# Editing a minibinder against an HxlR-type helix-turn-helix protein

Target, an HTH hxlR-type domain-containing protein from Bacillota: MAKLKREYTCSLLLTMDLVGGKWKLLILWHIMHGDNRFSLLQKGIPDITEKMLTTQLREMELTGLIYRTVICEKPLNVHYAISEQYPQLNILVDSLCDFSKLYGEKNNIIVND

Starting binder, 90 residues: SKLTEREVRYHLYNNRWLVRWFRQKLEKLKKGELSEAQKRTLIRRARNALEDLDEIIRLLEGDEEFREAYEEFKSMYDFFKEALEALEAS

In silico complex, binder last:
């Protein structure tokens, strides 16, 4: 459960509670880049199970990092959207990608995003 | 309108971010720096964005409260349409 403490001794401990683990940052990256429905996230992250994707999305919804919205009721079209309250989150995800690309360049690891 | 003010804000924010990202990729396209796999992914994402924006535009049509947002969504729709055409022509 993504229940936050009232006090943290290090800001990175809060970061890990918000976006830690194998999947949350990857899911956020996909939402940022247009994979904003459950089916699109499954397609973009083929190794994630339905149960795990559901859990990760619910946790980020509860901490307010993403918002679940309905665009259309006929047919039902449900989207996940990044919260505008934390523009630093989008910048963080981009910066992590930039770091990984630079690391890959220096270490002969191909990154094709 | 069938969208709340908060929903409109979130759709504006997320589509603005997506447009910004697409502009960067289109610059790489002009330089011949995108692989065929990267182009296919961008085409898929542009088509999804167009479908989503078409629905948002429909829901906001004629809504004076969100008239400015409606026009911005239309502008973003036109951007993704042009982006898709550029990607498919390459």
């Amino acid at each position: 459960m993504a229940k936050l403490k009232r006090e943290y001794t290090c800001s990175l401990l809060l970061t890990m509670d918000l976006v830690g683990g194998k999947w949350k940052l990857l899911i956020l990256w996909h939402i940022m880049h247009g994979d904003n429905r459950f089916s699109l996230l499954q397609k973009g992250i083929p190794d994630i199970t339905e149960k795990m994707l559901t859990t990760q999305l619910r946790e980020m919804e509860l901490t307010g990092l993403i918002y679940r919205t309905v665009i259309c009721e006929k047919p039902l079209n449900v989207h996940y959207a990044i919260s505008e309250q934390y523009p630093q989150l989008n910048i963080l995800v981009d910066s992590l990608c930039d770091f990984s690309k630079l690391y890959g360049e220096k270490n002969n690891i191909i990154v094709n995003d | 309108s069938k969208l709340t003010e908060r929903e409109v804000r979130y759709h504006l924010y997320n589509n603005r971010w997506l447009v910004r990202w697409f502009r960067q990729k289109l610059e790489k396209l002009k330089k011949g720096e995108l692989s065929e796999a990267q182009k296919r992914t961008l085409i898929r994402r542009a088509r999804n964005a167009l479908e989503d924006l078409d629905e948002i535009i429909r829901l906001l049509e004629g809504d004076e409260e969100f008239r400015e947002a409606y026009e911005e969504f239309k502008s973003m729709y036109d951007f993704f349409k042009e982006a898709l055409e550029a990607l498919e022509a390459s």

The binder's first helix lay across the target's strands, near Tyr67, Thr69 and Ile82, and reached Glu84, Asn90 and His33. Its second helix faced the target's Asp35–Arg37 loop, Ile71 and His79. All structures and binding effects here were a model's predictions, not measurements. Each step edited the parent sequence, the best design up to that point.

## Step 1

For phenylalanine in place of Glu7 and isoleucine in place of Asn14, the model expected binding to fall sharply. In the parent sequence, Glu7 hydrogen-bonded to target Thr69 and Asn14 to the backbone of target Ile82. Neither new side chain could make such bonds, a possible reason no reliable pose emerged. Both edits were dropped.

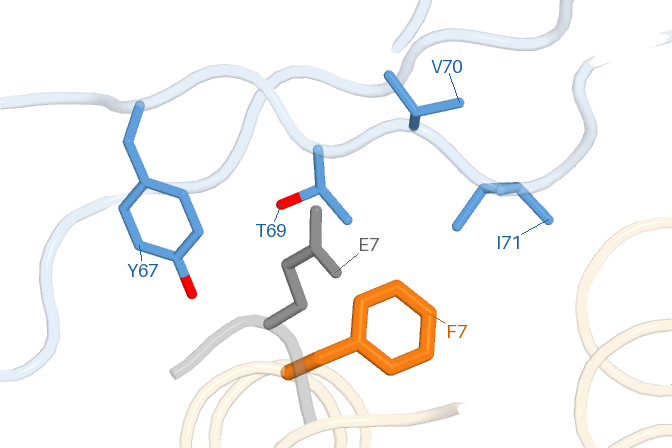
Phenylalanine in place of Glu7, with the old side chain gray, the new one orange, and target Tyr67, Thr69, Val70 and Ile71 blue. Each close-up shows one of several predicted models, with close polar atoms joined by dashes; the text counts only contacts that most of the models share.

## Step 2

With tryptophan in place of Tyr13, binding was predicted to weaken. The tyrosine had rested against target Ile82 and Glu84 and hydrogen-bonded to Asn90. The variant could not be placed with confidence, perhaps because the larger ring, lacking a hydroxyl, fitted poorly. Tyr13 stayed.

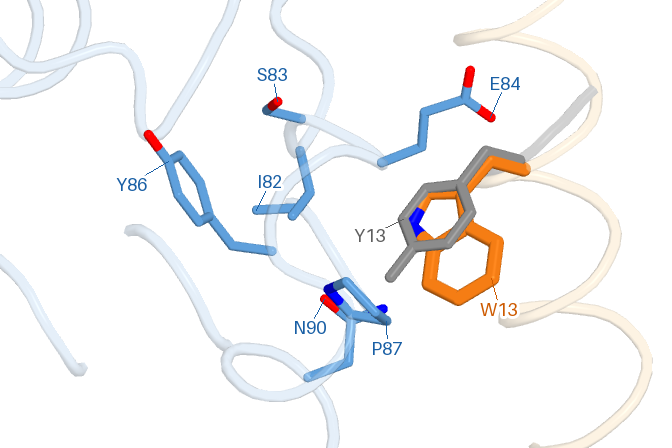
Tryptophan in place of Tyr13, near target Ile82, Glu84 and Asn90.

## Step 3

The predicted outcome of serine in place of Asp52 was a gain in binding. Aspartate had bonded to target Asn36, Arg37 and His79; serine kept only the Asn36 hydrogen bond. Meanwhile, binder Tyr10 gained hydrogen bonds to target Ser83 and Gln85, and binder His11 to target Thr69. The small, neutral residue may have let the helices settle better. It was carried forward.

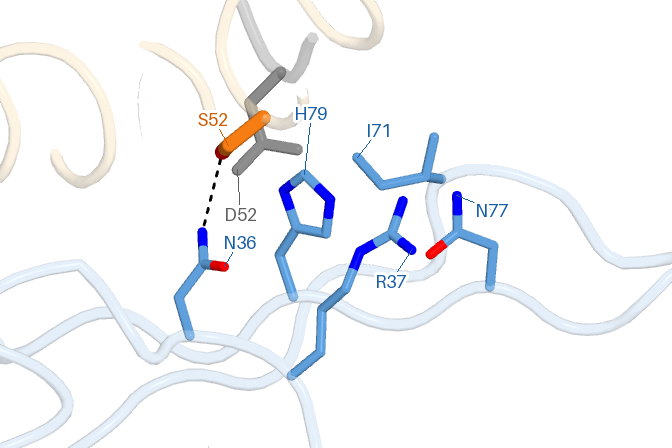
Serine in place of Asp52, near target Asn36, Arg37 and His79.

## Step 4

For leucine in place of Glu7 and glutamine in place of Arg9, the model expected binding to fall. Leucine only grazed target Tyr67 and Thr69, where glutamate had packed, and neutral glutamine gave up the salt bridge to target Glu84. Either loss could have mattered, and neither edit was kept.

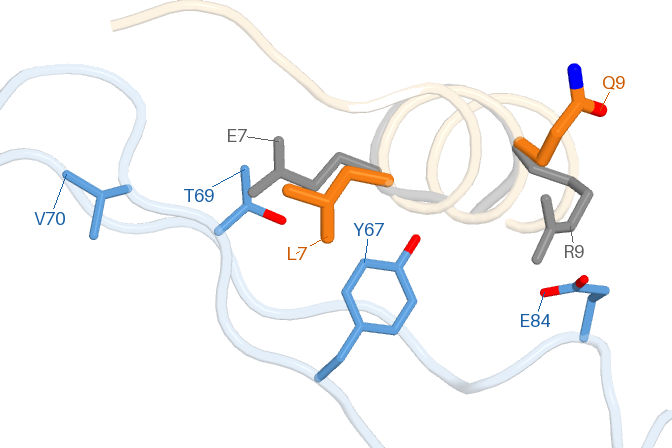
Leucine in place of Glu7 and glutamine in place of Arg9, near target Tyr67, Thr69 and Glu84.

## Step 5

With glutamine in place of Arg6, aspartate in place of Glu7 and histidine in place of Tyr10, binding was predicted to improve. Gln6 still leaned on target Tyr67, while the shorter Asp7 added hydrogen bonds to Tyr67 and Thr69. His10 preserved the ring's packing but exchanged bonds to target Ser83 and Gln85 for one to the Glu84 backbone. Compact polar groups seemed to suit this surface, though credit could not be divided. All three entered the parent sequence.

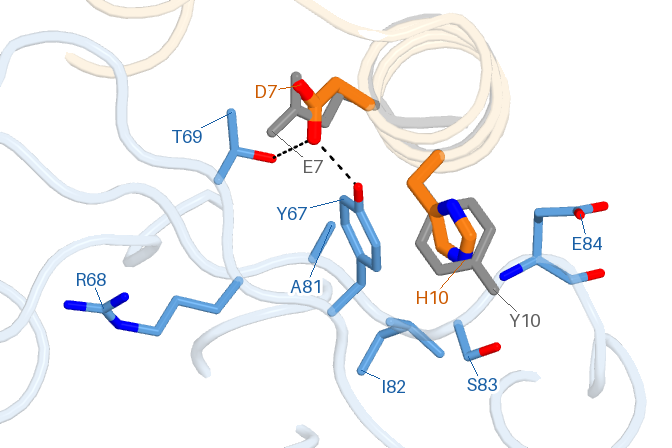
Histidine in place of Tyr10 and aspartate in place of Glu7, near target Tyr67, Thr69 and Glu84.

## Step 6

The predicted outcome of threonine in place of Asp7, threonine in place of Ser52 and tyrosine in place of Glu55 was a loss of binding. Thr7 no longer hydrogen-bonded to target Thr69. Thr52 and Tyr55 packed against target His79 without their predecessors' hydrogen bonds to it, and Glu55's salt bridge to target Arg37 vanished. Packing apparently did not make up for polar contacts, and the set was discarded.

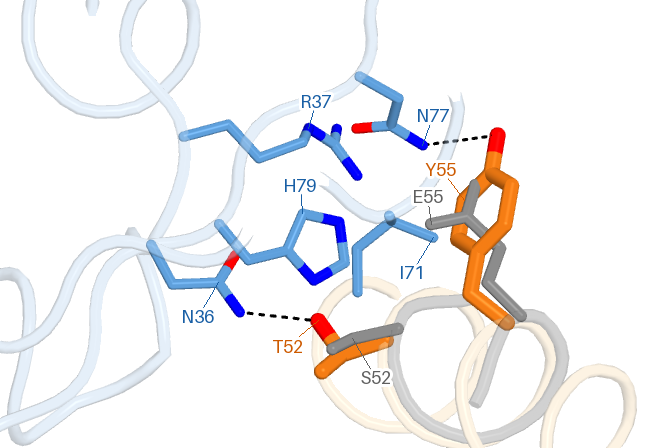
Tyrosine in place of Glu55 and threonine in place of Ser52, near target Asn36, Arg37 and His79.

## Step 7

For tyrosine in place of Glu51 and phenylalanine in place of Leu59, the model expected binding to fall. The rings kept the existing contacts with target Arg37 and Ile71, respectively, but Arg37 lost its salt bridges to both Glu51 and binder Glu55. Leaving that positive charge unpaired may have been costly. The parent sequence stood.

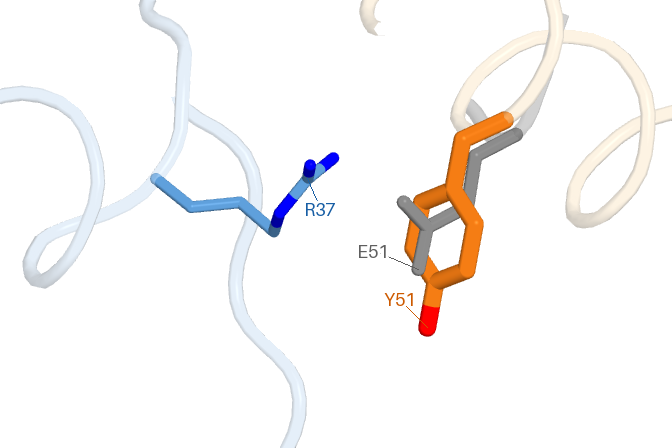
Tyrosine in place of Glu51, beside target Arg37.

## Step 8

With tyrosine in place of Asp7, aspartate in place of His10 and asparagine in place of Leu59, binding was predicted to weaken greatly. Tyr7 left target Tyr67 for Ile71 and His79. Asp10 kept the backbone bond to target Glu84 but lost the ring's packing and brought two negative charges together, a likely penalty. Asn59 scarcely reached target Ile71, which leucine had covered. None was retained.

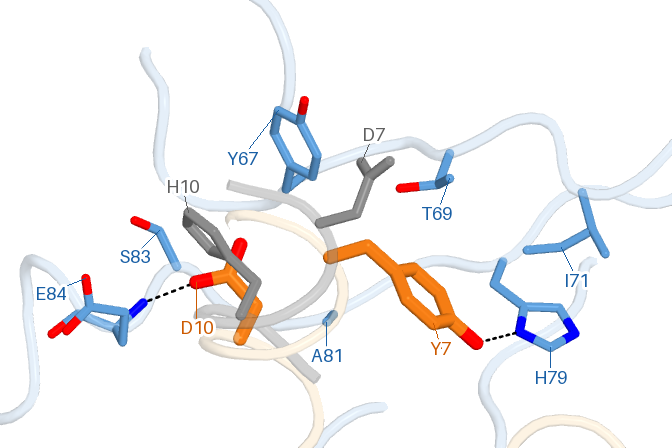
Aspartate in place of His10 and tyrosine in place of Asp7, near target Tyr67, His79 and Glu84.

## Step 9

The predicted outcome of glutamine in place of His11 and tyrosine in place of Arg44 was a gain in binding. Gln11 kept the hydrogen bond to target Thr69 but shed histidine's packing. Tyr44 surrendered a salt bridge to target Asp35 and only brushed Asp35, Leu40 and Lys43. These contacts did not explain the gain. Both edits were adopted.

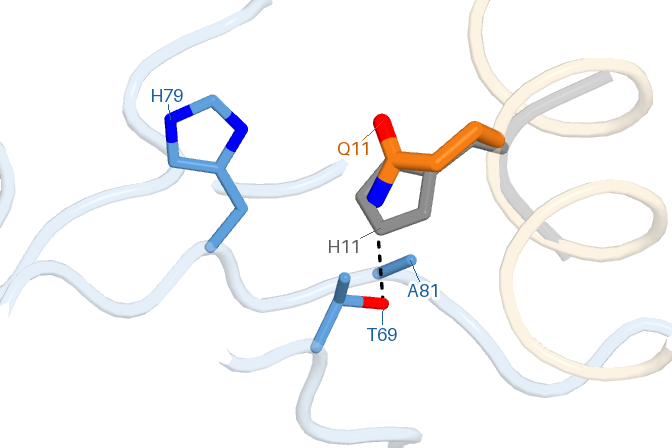
Glutamine in place of His11, near target Thr69, His79 and Ala81.

## Step 10

For glutamine in place of Lys25 and glutamate in place of Lys30, the model expected binding to rise. Lys25 had only skimmed target Asp113, neither new residue held a target contact, and binder Glu51 lost its bridge to target Arg37. The contacts offered no explanation, though reduced positive charge might have helped. Both edits joined the parent sequence.

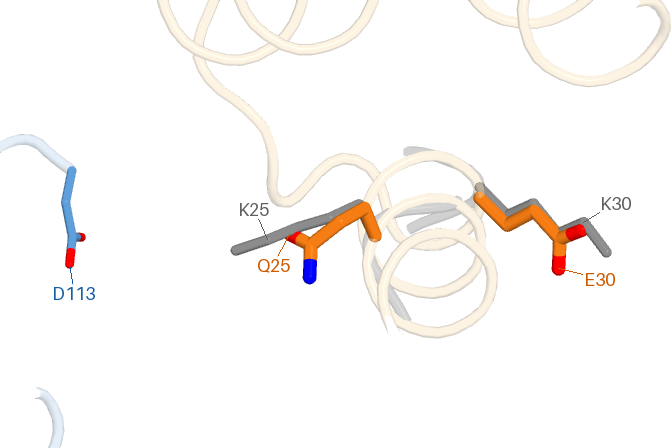
Glutamine in place of Lys25 and glutamate in place of Lys30, with target Asp113.

## Step 11

With isoleucine in place of Leu50 and alanine in place of Glu55, binding was predicted to stay about the same. Position 50 had no lasting target contact either way. Alanine forfeited bonds to target Arg37, Asn77 and His79, while binder Glu51 paired with Arg37 again. Glu55 thus appeared dispensable here, but the edits were not taken up.

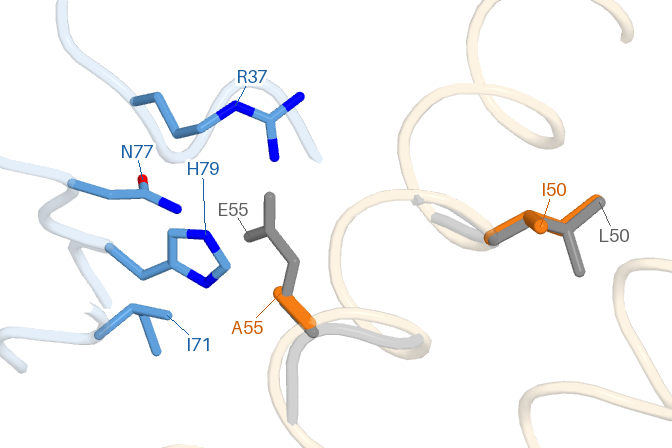
Alanine in place of Glu55 and isoleucine in place of Leu50, with target Arg37, Asn77 and His79.

## Step 12

The predicted outcome of tyrosine in place of Lys2, asparagine in place of Glu55 and asparagine in place of Ile56 was a loss of binding. Position 2 stayed clear of the target, and position 56 remained marginal. Asn55 bonded to target His79 but not Arg37 or Asn77. Since alanine had been tolerated there, the cause may have lain elsewhere, perhaps in asparagine's poor helix propensity or the loss of a hydrophobic residue at 56. All were dropped.

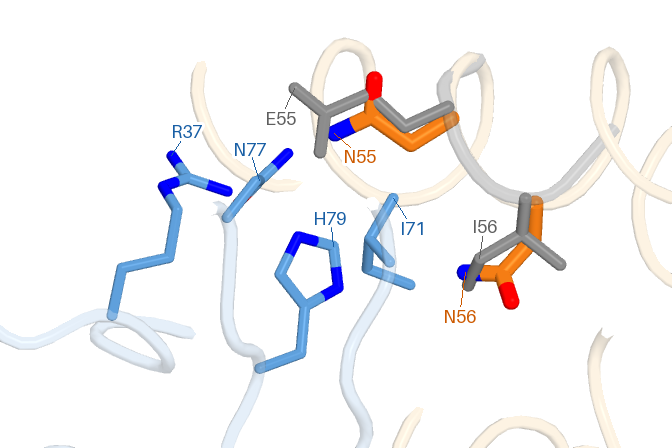
Asparagine in place of both Glu55 and Ile56, near target Arg37, Ile71 and His79.

## Step 13

For lysine in place of Arg9, isoleucine in place of Leu18 and threonine in place of Glu55, the model expected binding to fall. Lys9 preserved the bridge to target Glu84, and Thr55 traded polar bonds for packing on target Ile71. Ile18 lost leucine's contact with target His33, as did neighbouring binder Trp17. Two β-branched residues may have suited the helices poorly. The parent sequence was unchanged.

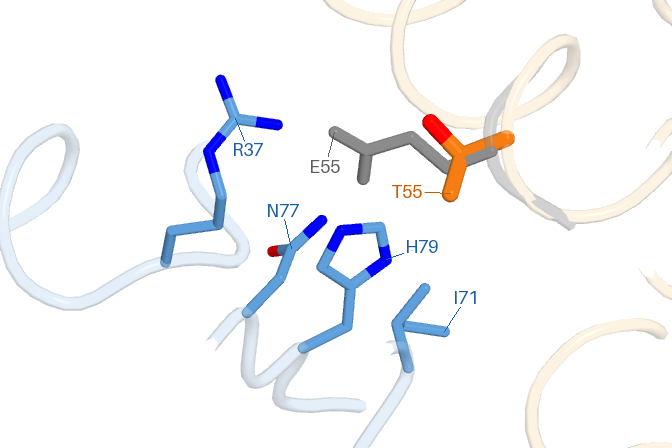
Threonine in place of Glu55, near target Arg37, Ile71 and His79.

## Step 14

With arginine in place of His10, binding was predicted to weaken. Arginine formed a salt bridge with target Glu84 but lost the bond to its backbone and the packing on Ser83 and Glu84. Binder Gln6 and Asp7 also loosened their hold on target Tyr67. Fit seemed to outweigh charge pairing, and His10 stayed.

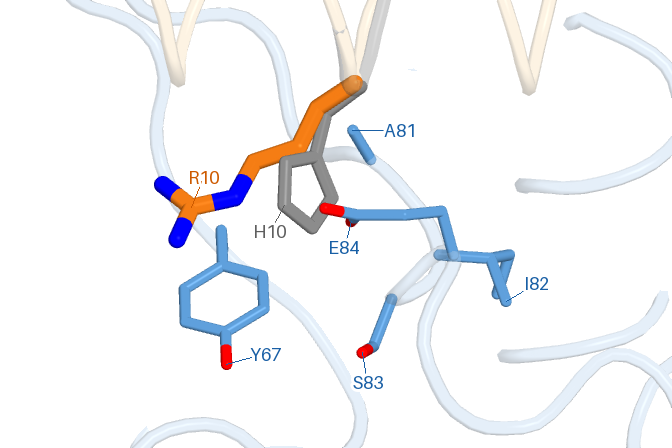
Arginine in place of His10, near target Tyr67, Ser83 and Glu84.

## Step 15

The predicted outcome of alanine in place of the binder's Arg67 was no real change in binding. Neither side chain at this third-helix position engaged the target, which plausibly explained the indifference. Arginine was retained.

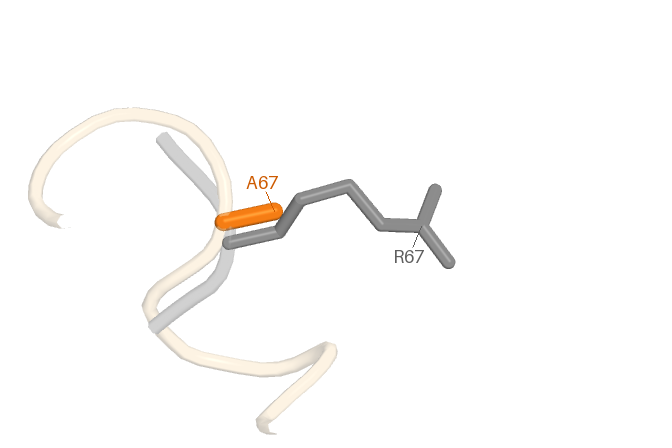
Alanine in place of binder Arg67, with no target residue close enough to draw.

## Step 16

For lysine in place of Leu3 and asparagine in place of Leu59, the model expected binding to fall. Position 3 shifted its faint contact from target Thr69 and Val70 to Tyr67. Asn59 swapped packing on target Ile71 for a bond to its backbone, while binder Gln11 and Ser52 lost bonds to target Thr69 and His79. The new bond was probably poor compensation, and both edits were dropped.

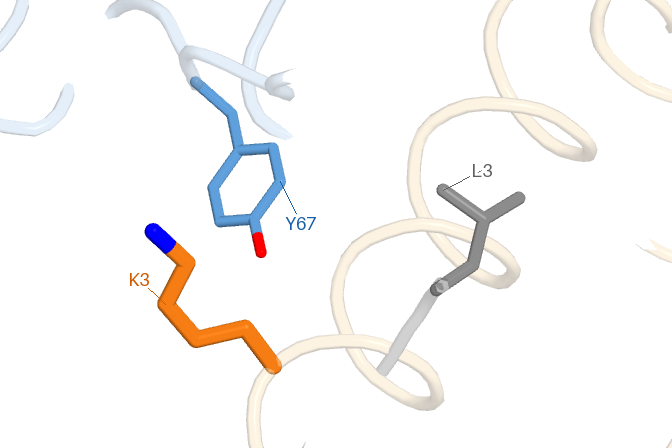
Lysine in place of Leu3, near target Tyr67, with the old binder laid onto the new pose.

## The resulting design

The best design, from step 10: SKLTEQDVRHQLYNNRWLVRWFRQQLEKLEKGELSEAQKRTLIYRARNALESLDEIIRLLEGDEEFREAYEEFKSMYDFFKEALEALEAS

It carried Gln6, Asp7, His10, Gln11, Gln25, Glu30, Tyr44 and Ser52. Its interface was confidently modelled, and its predicted binding far exceeded the starting binder's.

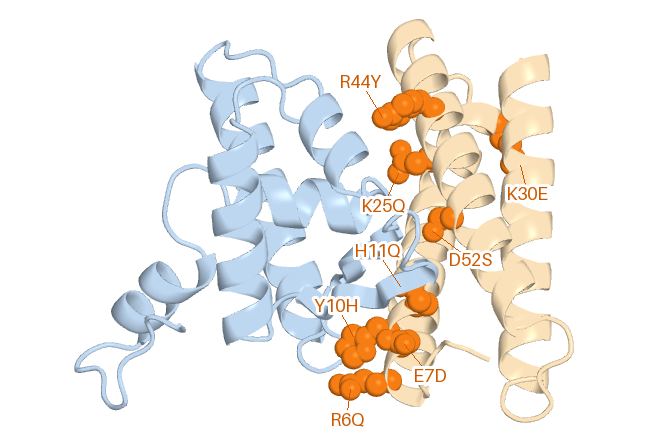
The final complex, with the target pale blue, the binder pale orange and side chains changed from the start as orange spheres.

## What this target wanted

The predictions favored compact polar residues along the binder's first helix: Asp7 and Gln11 against target Tyr67 and Thr69, and His10 against Ser83 and Glu84. Nearby, binder Arg9 paired with target Glu84, Tyr13 bonded to Asn90, and Asn14 to the Ile82 backbone. Binder Trp17, Leu18, Trp21 and Arg45 surrounded target His33, though only Leu18 among them was edited.

On the second helix, the predictions favored a small serine at 52 beside target Asn36 and His79, an acid at 51 or 55 within reach of target Arg37, and leucine at 59 on target Ile71.

The clearest substitutions to avoid, each tested alone, were tryptophan at 13 and arginine at 10. Hydrophobic or aromatic residues at 7, an acid at 10, and asparagine or phenylalanine at 59 also accompanied weaker predicted binding, but only alongside other edits.